The starting design is a 64-residue minibinder that lays two helices against an NADH-quinone oxidoreductase from Chloroflexota.

Target sequence: MPVQALTGAELAERLNQGVPASVERWEGGVVWVEPSKVEDVARFLRDDSSLDFQFLNAISAIDFIEYFDVVYHLTSFRLQHTAVIKTRLHGRESLSVPSVYHVWQGADFQEREVWDLMGVEFQGHPNMKRIMLWEGFEGHPLRKDFL

Starting binder sequence: SKKKRVLIEHIIAMRALIIDLLANSNGDGIDEKIKPIRKPVLKYEIKKEPDDPPLANLFKQGLQ

Co-folded model of the target and the binder:
Amino acid sequence: MPVQALTGAELAERLNQGVPASVERWEGGVVWVEPSKVEDVARFLRDDSSLDFQFLNAISAIDFIEYFDVVYHLTSFRLQHTAVIKTRLHGRESLSVPSVYHVWQGADFQEREVWDLMGVEFQGHPNMKRIMLWEGFEGHPLRKDFL
Amino acid sequence: SKKKRVLIEHIIAMRALIIDLLANSNGDGIDEKIKPIRKPVLKYEIKKEPDDPPLANLFKQGLQ
């Protein structure tokens, strides 16, 4: 059965109605959301019956030097559709967003991986420890300026 | 650089290990299972290097 990706415009319209002031912009198949609204957006995307995003495929981060995008890939198996949500964090220090641990259990180890390797902290995660690198490791090795 | 490549190889290996552990145990106790594997390079002991200052030995362990 084919899985359809929602367009950014469709997703942005739904988010503007369900979580006001959460959409910063959209382009193609992607919506950027206000960092402080990430948990509320996640909960809406999971709970709205016409969206029903019950599955978190992946969390990743992209280092664009002057800012980072945190990327969420979502699937609704019941509705056979997918979505891509991003949130943009400016700067290179003290980067954080609310955890979505309480929205999708699959966020547990993926948020730890992103923090470990890229240095984005997830506020409210119950066990924010390195998972790939050892205790005492300094820095975040997948950043573009890591030596 | 060679140090970053070794570190990336370590990360890839840890990812594969974690995926395998999750397939077999649903993540229960994962921190205790990965702890020995992550740590062995932190306690590198350098002996018979009379020209090295003691603090330099702490920074020669792999990519940590």

The site consists mostly of target loops, with a helical edge carrying F109, R112, E113 and L117. Binder helix 1 sets L7, I11, M14, I18 and L22 along a hydrophobic strip running from target F146 past M132 to F109, and its R15 forms a salt bridge with target E113. On helix 2, D31 pairs with target R112 and K129, R38 hydrogen-bonds to the target backbone, and L42 rests on target W134.

All structures and effects on binding here are computational predictions, with nothing measured. Each variant is compared with the reference, the best design up to that point, and substitutions always refer to the binder.

The variant combining M14Y and R15F comes out behind in the prediction. Both helix 1 residues originally touch target M132, and R15 also pairs with target E113. Phenylalanine cannot supply that charge, and two rings may crowd the surface, but the variant has no reliable pose in which to check either idea.

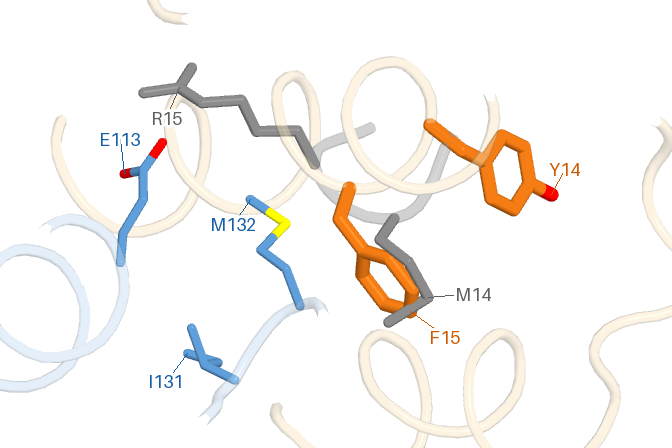
M14Y and R15F near target E113, I131 and M132, with old side chains gray, new ones orange and target residues blue. The close-ups each come from a single predicted structure, whose polar contacts are dashed; some don't hold up in repeat predictions, and the text doesn't count them.

H10F with P40R is predicted to stabilize the complex greatly. On helix 1, H10 gives up a hydrogen bond to the backbone of target M132, and F10 instead packs against target L133 and W134, a nonpolar patch well suited to a phenyl ring. Binder R38 moves its backbone hydrogen bonds from target R130 and L133 to I131 and M132. Position 40 in helix 2 makes no lasting contact either way, although removing a proline could steady the helix, so the credit cannot be divided. This variant becomes the reference.

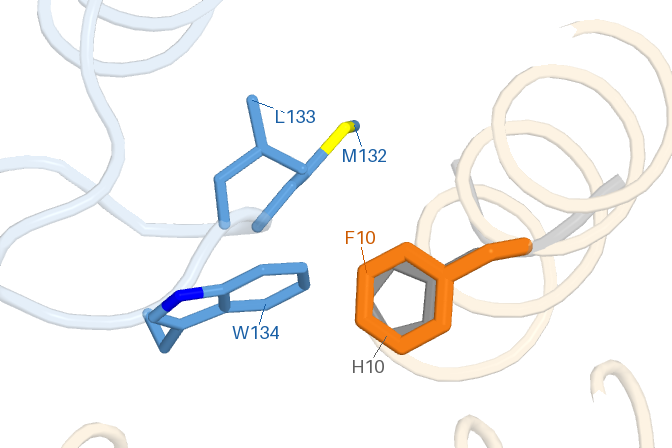
H10F beside target M132, L133 and W134.

With F10E and I30V, the design falls far behind in the prediction. E10 loses the ring's packing on target L133 and W134, and the binder shifts its pose, while V30 in helix 2 still reaches target F109. The likelier cause is a carboxylate offered to a hydrophobic patch.

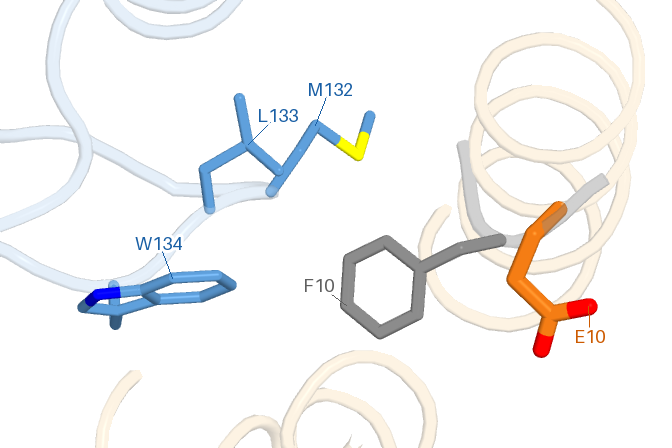
F10E with target M132, L133 and W134.

R15G plus G27F is predicted to destabilize the complex severely, and the binder's placement becomes uncertain. Glycine removes the salt bridge to target E113 and the packing on M132, and it also tends to weaken helices. G27, a loop residue that only grazes target F109, may be a poor host for a large ring.

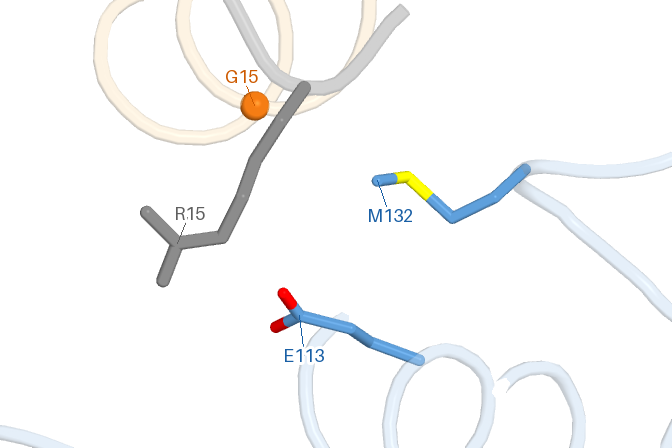
R15G with target E113 and M132.

The triple substitution K4E, R15E and L22R comes out far behind in the prediction, without a dependable pose. K4 has only marginal contact with target F146, so the other two are more suspect. E15 would face the like charge of target E113, and R22 would put a charge where leucine covers target F109.

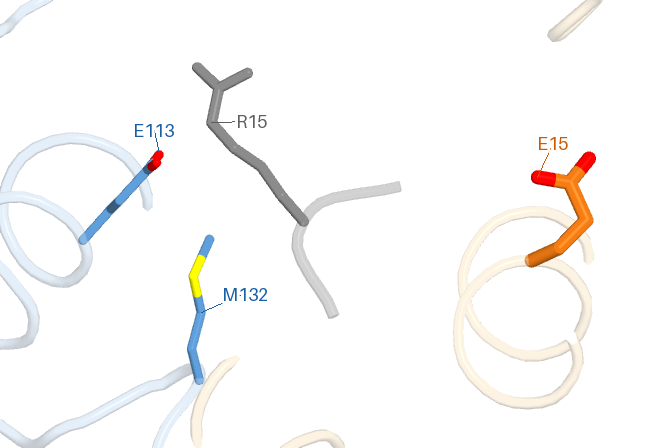
R15E near target E113 and M132, with the variant laid onto the reference pose.

Together, L7K, L22V and I30V destabilize the predicted complex by a wide margin. L7 in helix 1 nestles among target F137, P141 and F146, whereas K7 holds no steady contact. Both valines still touch target F109, but binder F10 loses target W134. Binder V6 picks up target L133 and F137, apparently too little to replace the leucine.

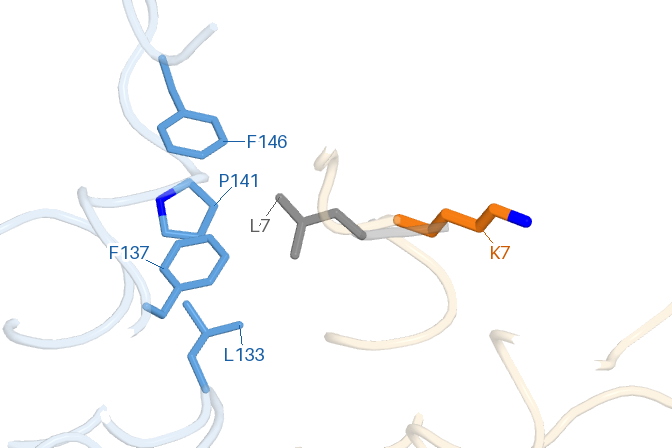
L7K among target L133, F137, P141 and F146.

A large predicted destabilization also follows L22F, D31K and L42V. In the reference, D31 forms a salt bridge with target R112 and a hydrogen bond with N127, so a lysine there would be expected to repel the arginine. The other substitutions add bulk at target F109 and shorten the reach to W134. With no trustworthy pose, these effects remain conjecture.

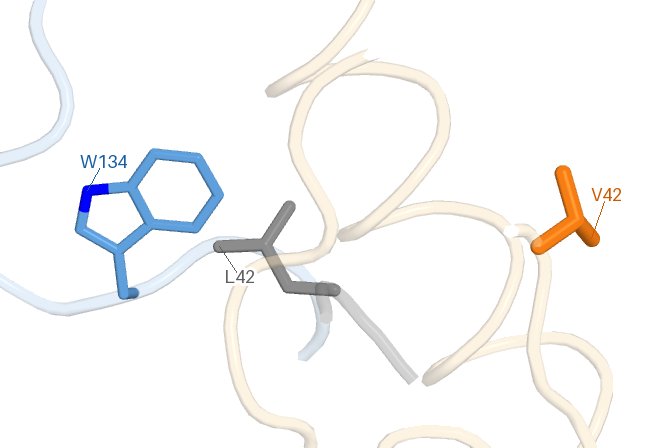
L42V beside target W134, with the variant laid onto the reference pose.

I30V paired with R38F comes out behind in the prediction. V30 keeps its contact with target F109, and F38 packs on target M132, L133 and W134, but the ring cannot donate the arginine's hydrogen bonds to the backbone of I131 and M132. This stretch of loop seems to need a polar partner as well as cover.

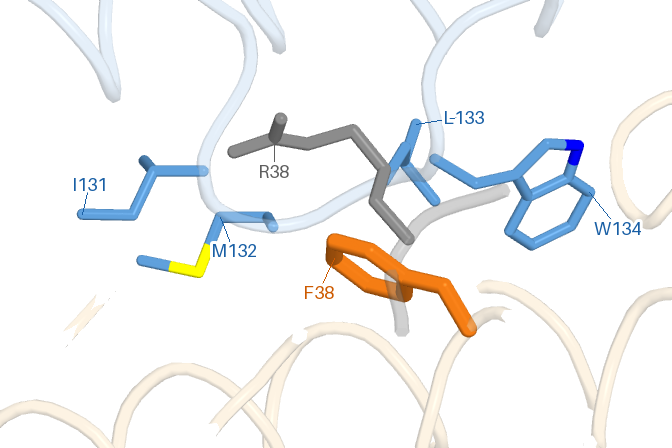
R38F with target I131, M132, L133 and W134, the reference binder laid onto the new pose.

The prediction puts R15L with I34F far behind and finds no convincing pose. Leucine could in principle preserve packing on target M132, but it leaves E113 without its partner. In helix 2, I34 only brushes target I131, and a larger ring may not fit there.

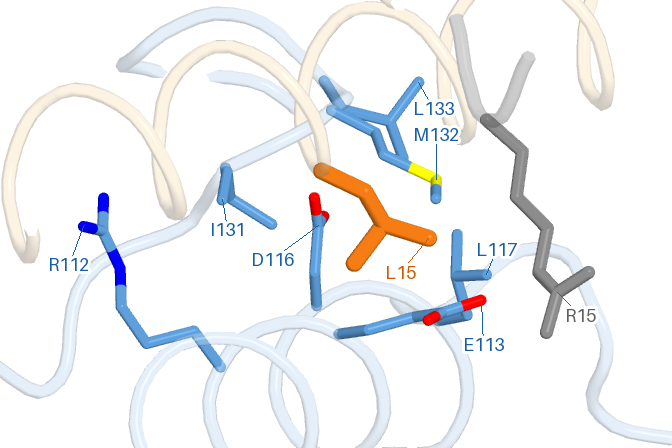
R15L near target R112, E113, D116, L117, I131, M132 and L133, with the variant laid onto the reference pose.

D51N alone is predicted to stabilize the complex. This loop position has no persistent contact with the target before or after, so its own contacts do not explain the gain. Elsewhere, binder K3 now touches target L147, K4 hydrogen-bonds to the backbone of target R143, and L58 reaches target W134. Removing the charge may let the binder settle differently. D51N is carried into the reference.

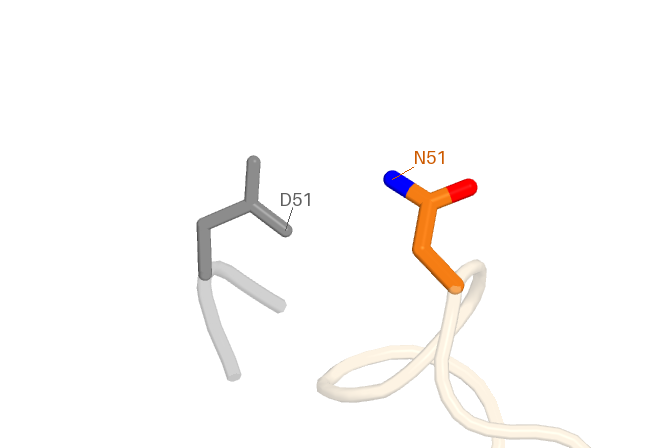
D51N, with the reference binder laid onto the new pose and no target residue close enough to draw.

Adding D28S, L42I and P50K brings the design out ahead in the prediction. Only position 42 is at the interface, where isoleucine packs on target W134 as leucine did, while the other two lie in loops without stable target contacts. Binder K3 gains target F146 and L7 loses target P141. These small rearrangements offer no clear explanation, and all three substitutions pass into the reference together.

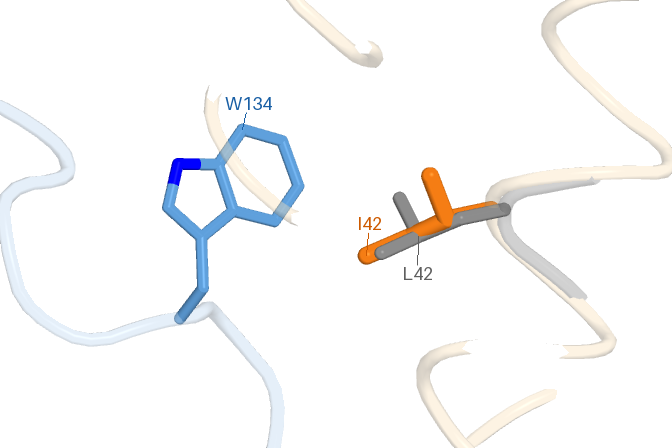
L42I against target W134.

I11T, L22M and I30F leave the predicted stability essentially unchanged. In helix 1, T11 keeps target L117 but trades P141 and L142 for M132 and L133. M22 and F30 both pack on target F109, and F30 also reaches target I131, which binder I34 relinquishes. These positions appear adaptable, though gains and losses could be cancelling. The reference is kept.

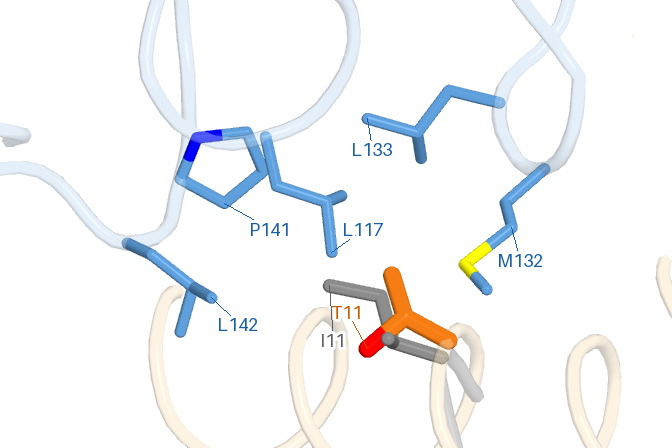
I11T among target L117, M132, L133, P141 and L142.

R5K with I42Q is predicted to destabilize the complex sharply. Position 5 in helix 1 stays positive and makes no regular contact. Q42 still touches target W134, but a polar amide is probably a poorer cover for the indole than isoleucine. Binder R38 also returns its backbone hydrogen bonds to target R130 and L133, suggesting that helix 2 sits differently.

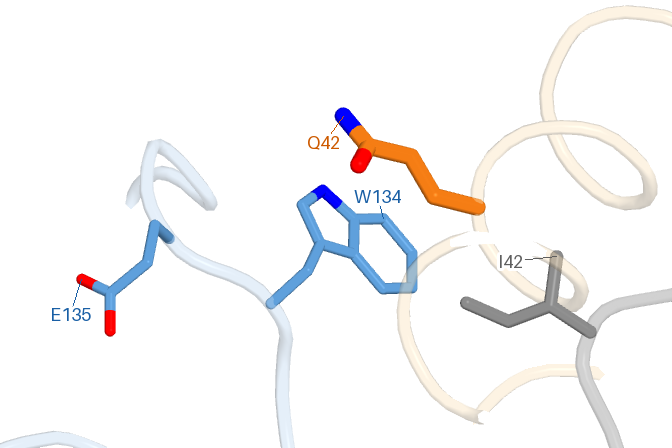
I42Q near target W134 and E135, with the reference binder laid onto the new pose.

On its own, I8V comes out about level in the prediction. The shorter helix 1 side chain retains only a glancing contact with target L142, which suggests that this packing contributes little. The reference keeps I8.

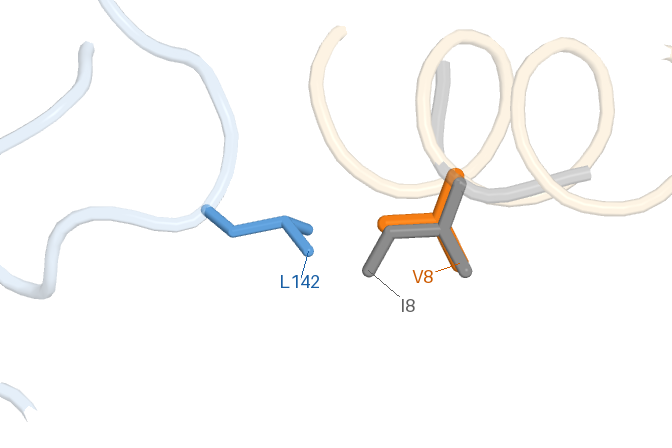
I8V beside target L142.

M14I, R15Q and R38K together fall behind in the prediction. I14 still packs on target M132, and Q15 keeps a hydrogen bond to target E113 in place of the salt bridge. K38 bonds to the backbone of target I131 and L133 but no longer lies against W134. Similar side chains thus preserve much of the interface, yet probably recover only part of what the arginines provide.

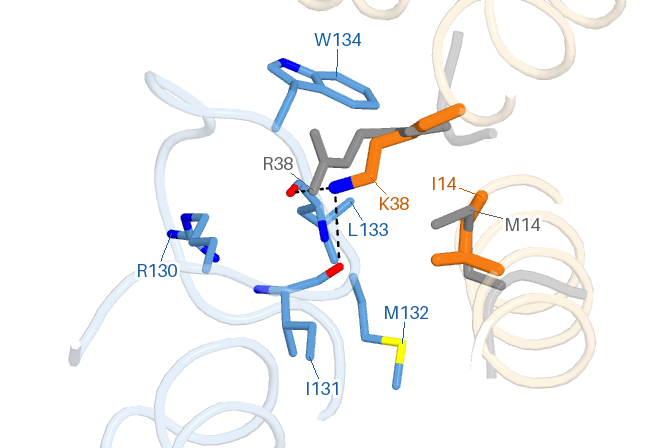
R38K and M14I with target R130, I131, M132, L133 and W134.

The single substitution F10I is predicted to destabilize the complex. Isoleucine fails to maintain the ring's contacts with target L133 and W134, and binder L58 loses W134 as well. Hydrophobicity alone is therefore insufficient here, and the reach and flat face of phenylalanine seem to matter.

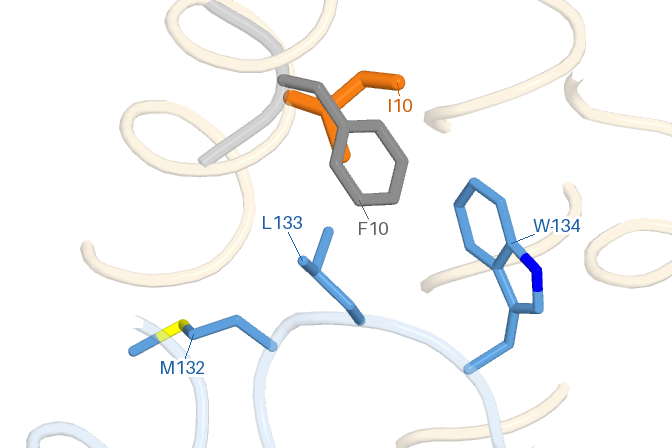
F10I with target M132, L133 and W134.

The best design overall carries H10F, D28S, P40R, L42I, P50K and D51N. It comes out far ahead of the start in the prediction, with a confidently modelled interface.

Final binder sequence: SKKKRVLIEFIIAMRALIIDLLANSNGSGIDEKIKPIRKRVIKYEIKKEKNDPPLANLFKQGLQ

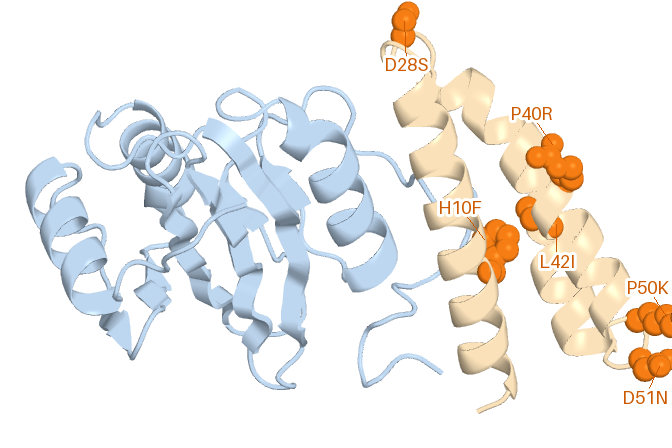
The final complex, with the target pale blue, the binder pale orange and side chains that differ from the start as orange spheres.

For this target, the predictions favor hydrophobic cover around W134 and its neighbors. That means phenylalanine at binder position 10, the preference best supported by a lone substitution, and isoleucine or leucine at 42, joined by L58 and F59 from helix 3. They also favor leucine at 7 against target F137 and F146, and nonpolar side chains at 22 and 30 over target F109. Positions 8 and 11 appear more tolerant.

The favored polar anchors are arginine at 15 for target E113, aspartate at 31 for target R112 and N127, and arginine at 38 for the backbone of target I131 and M132. These preferences are inferred from combined substitutions, though every variant that alters an anchor is predicted to bind less well. The predictions argue against reversing those charges, replacing the anchors with hydrophobic residues, placing charges at 7, 10 or 22, or using a polar side chain at 42. Binder loops also deserve attention, since a substitution with no target contact, such as D51N, can still improve the modelled complex.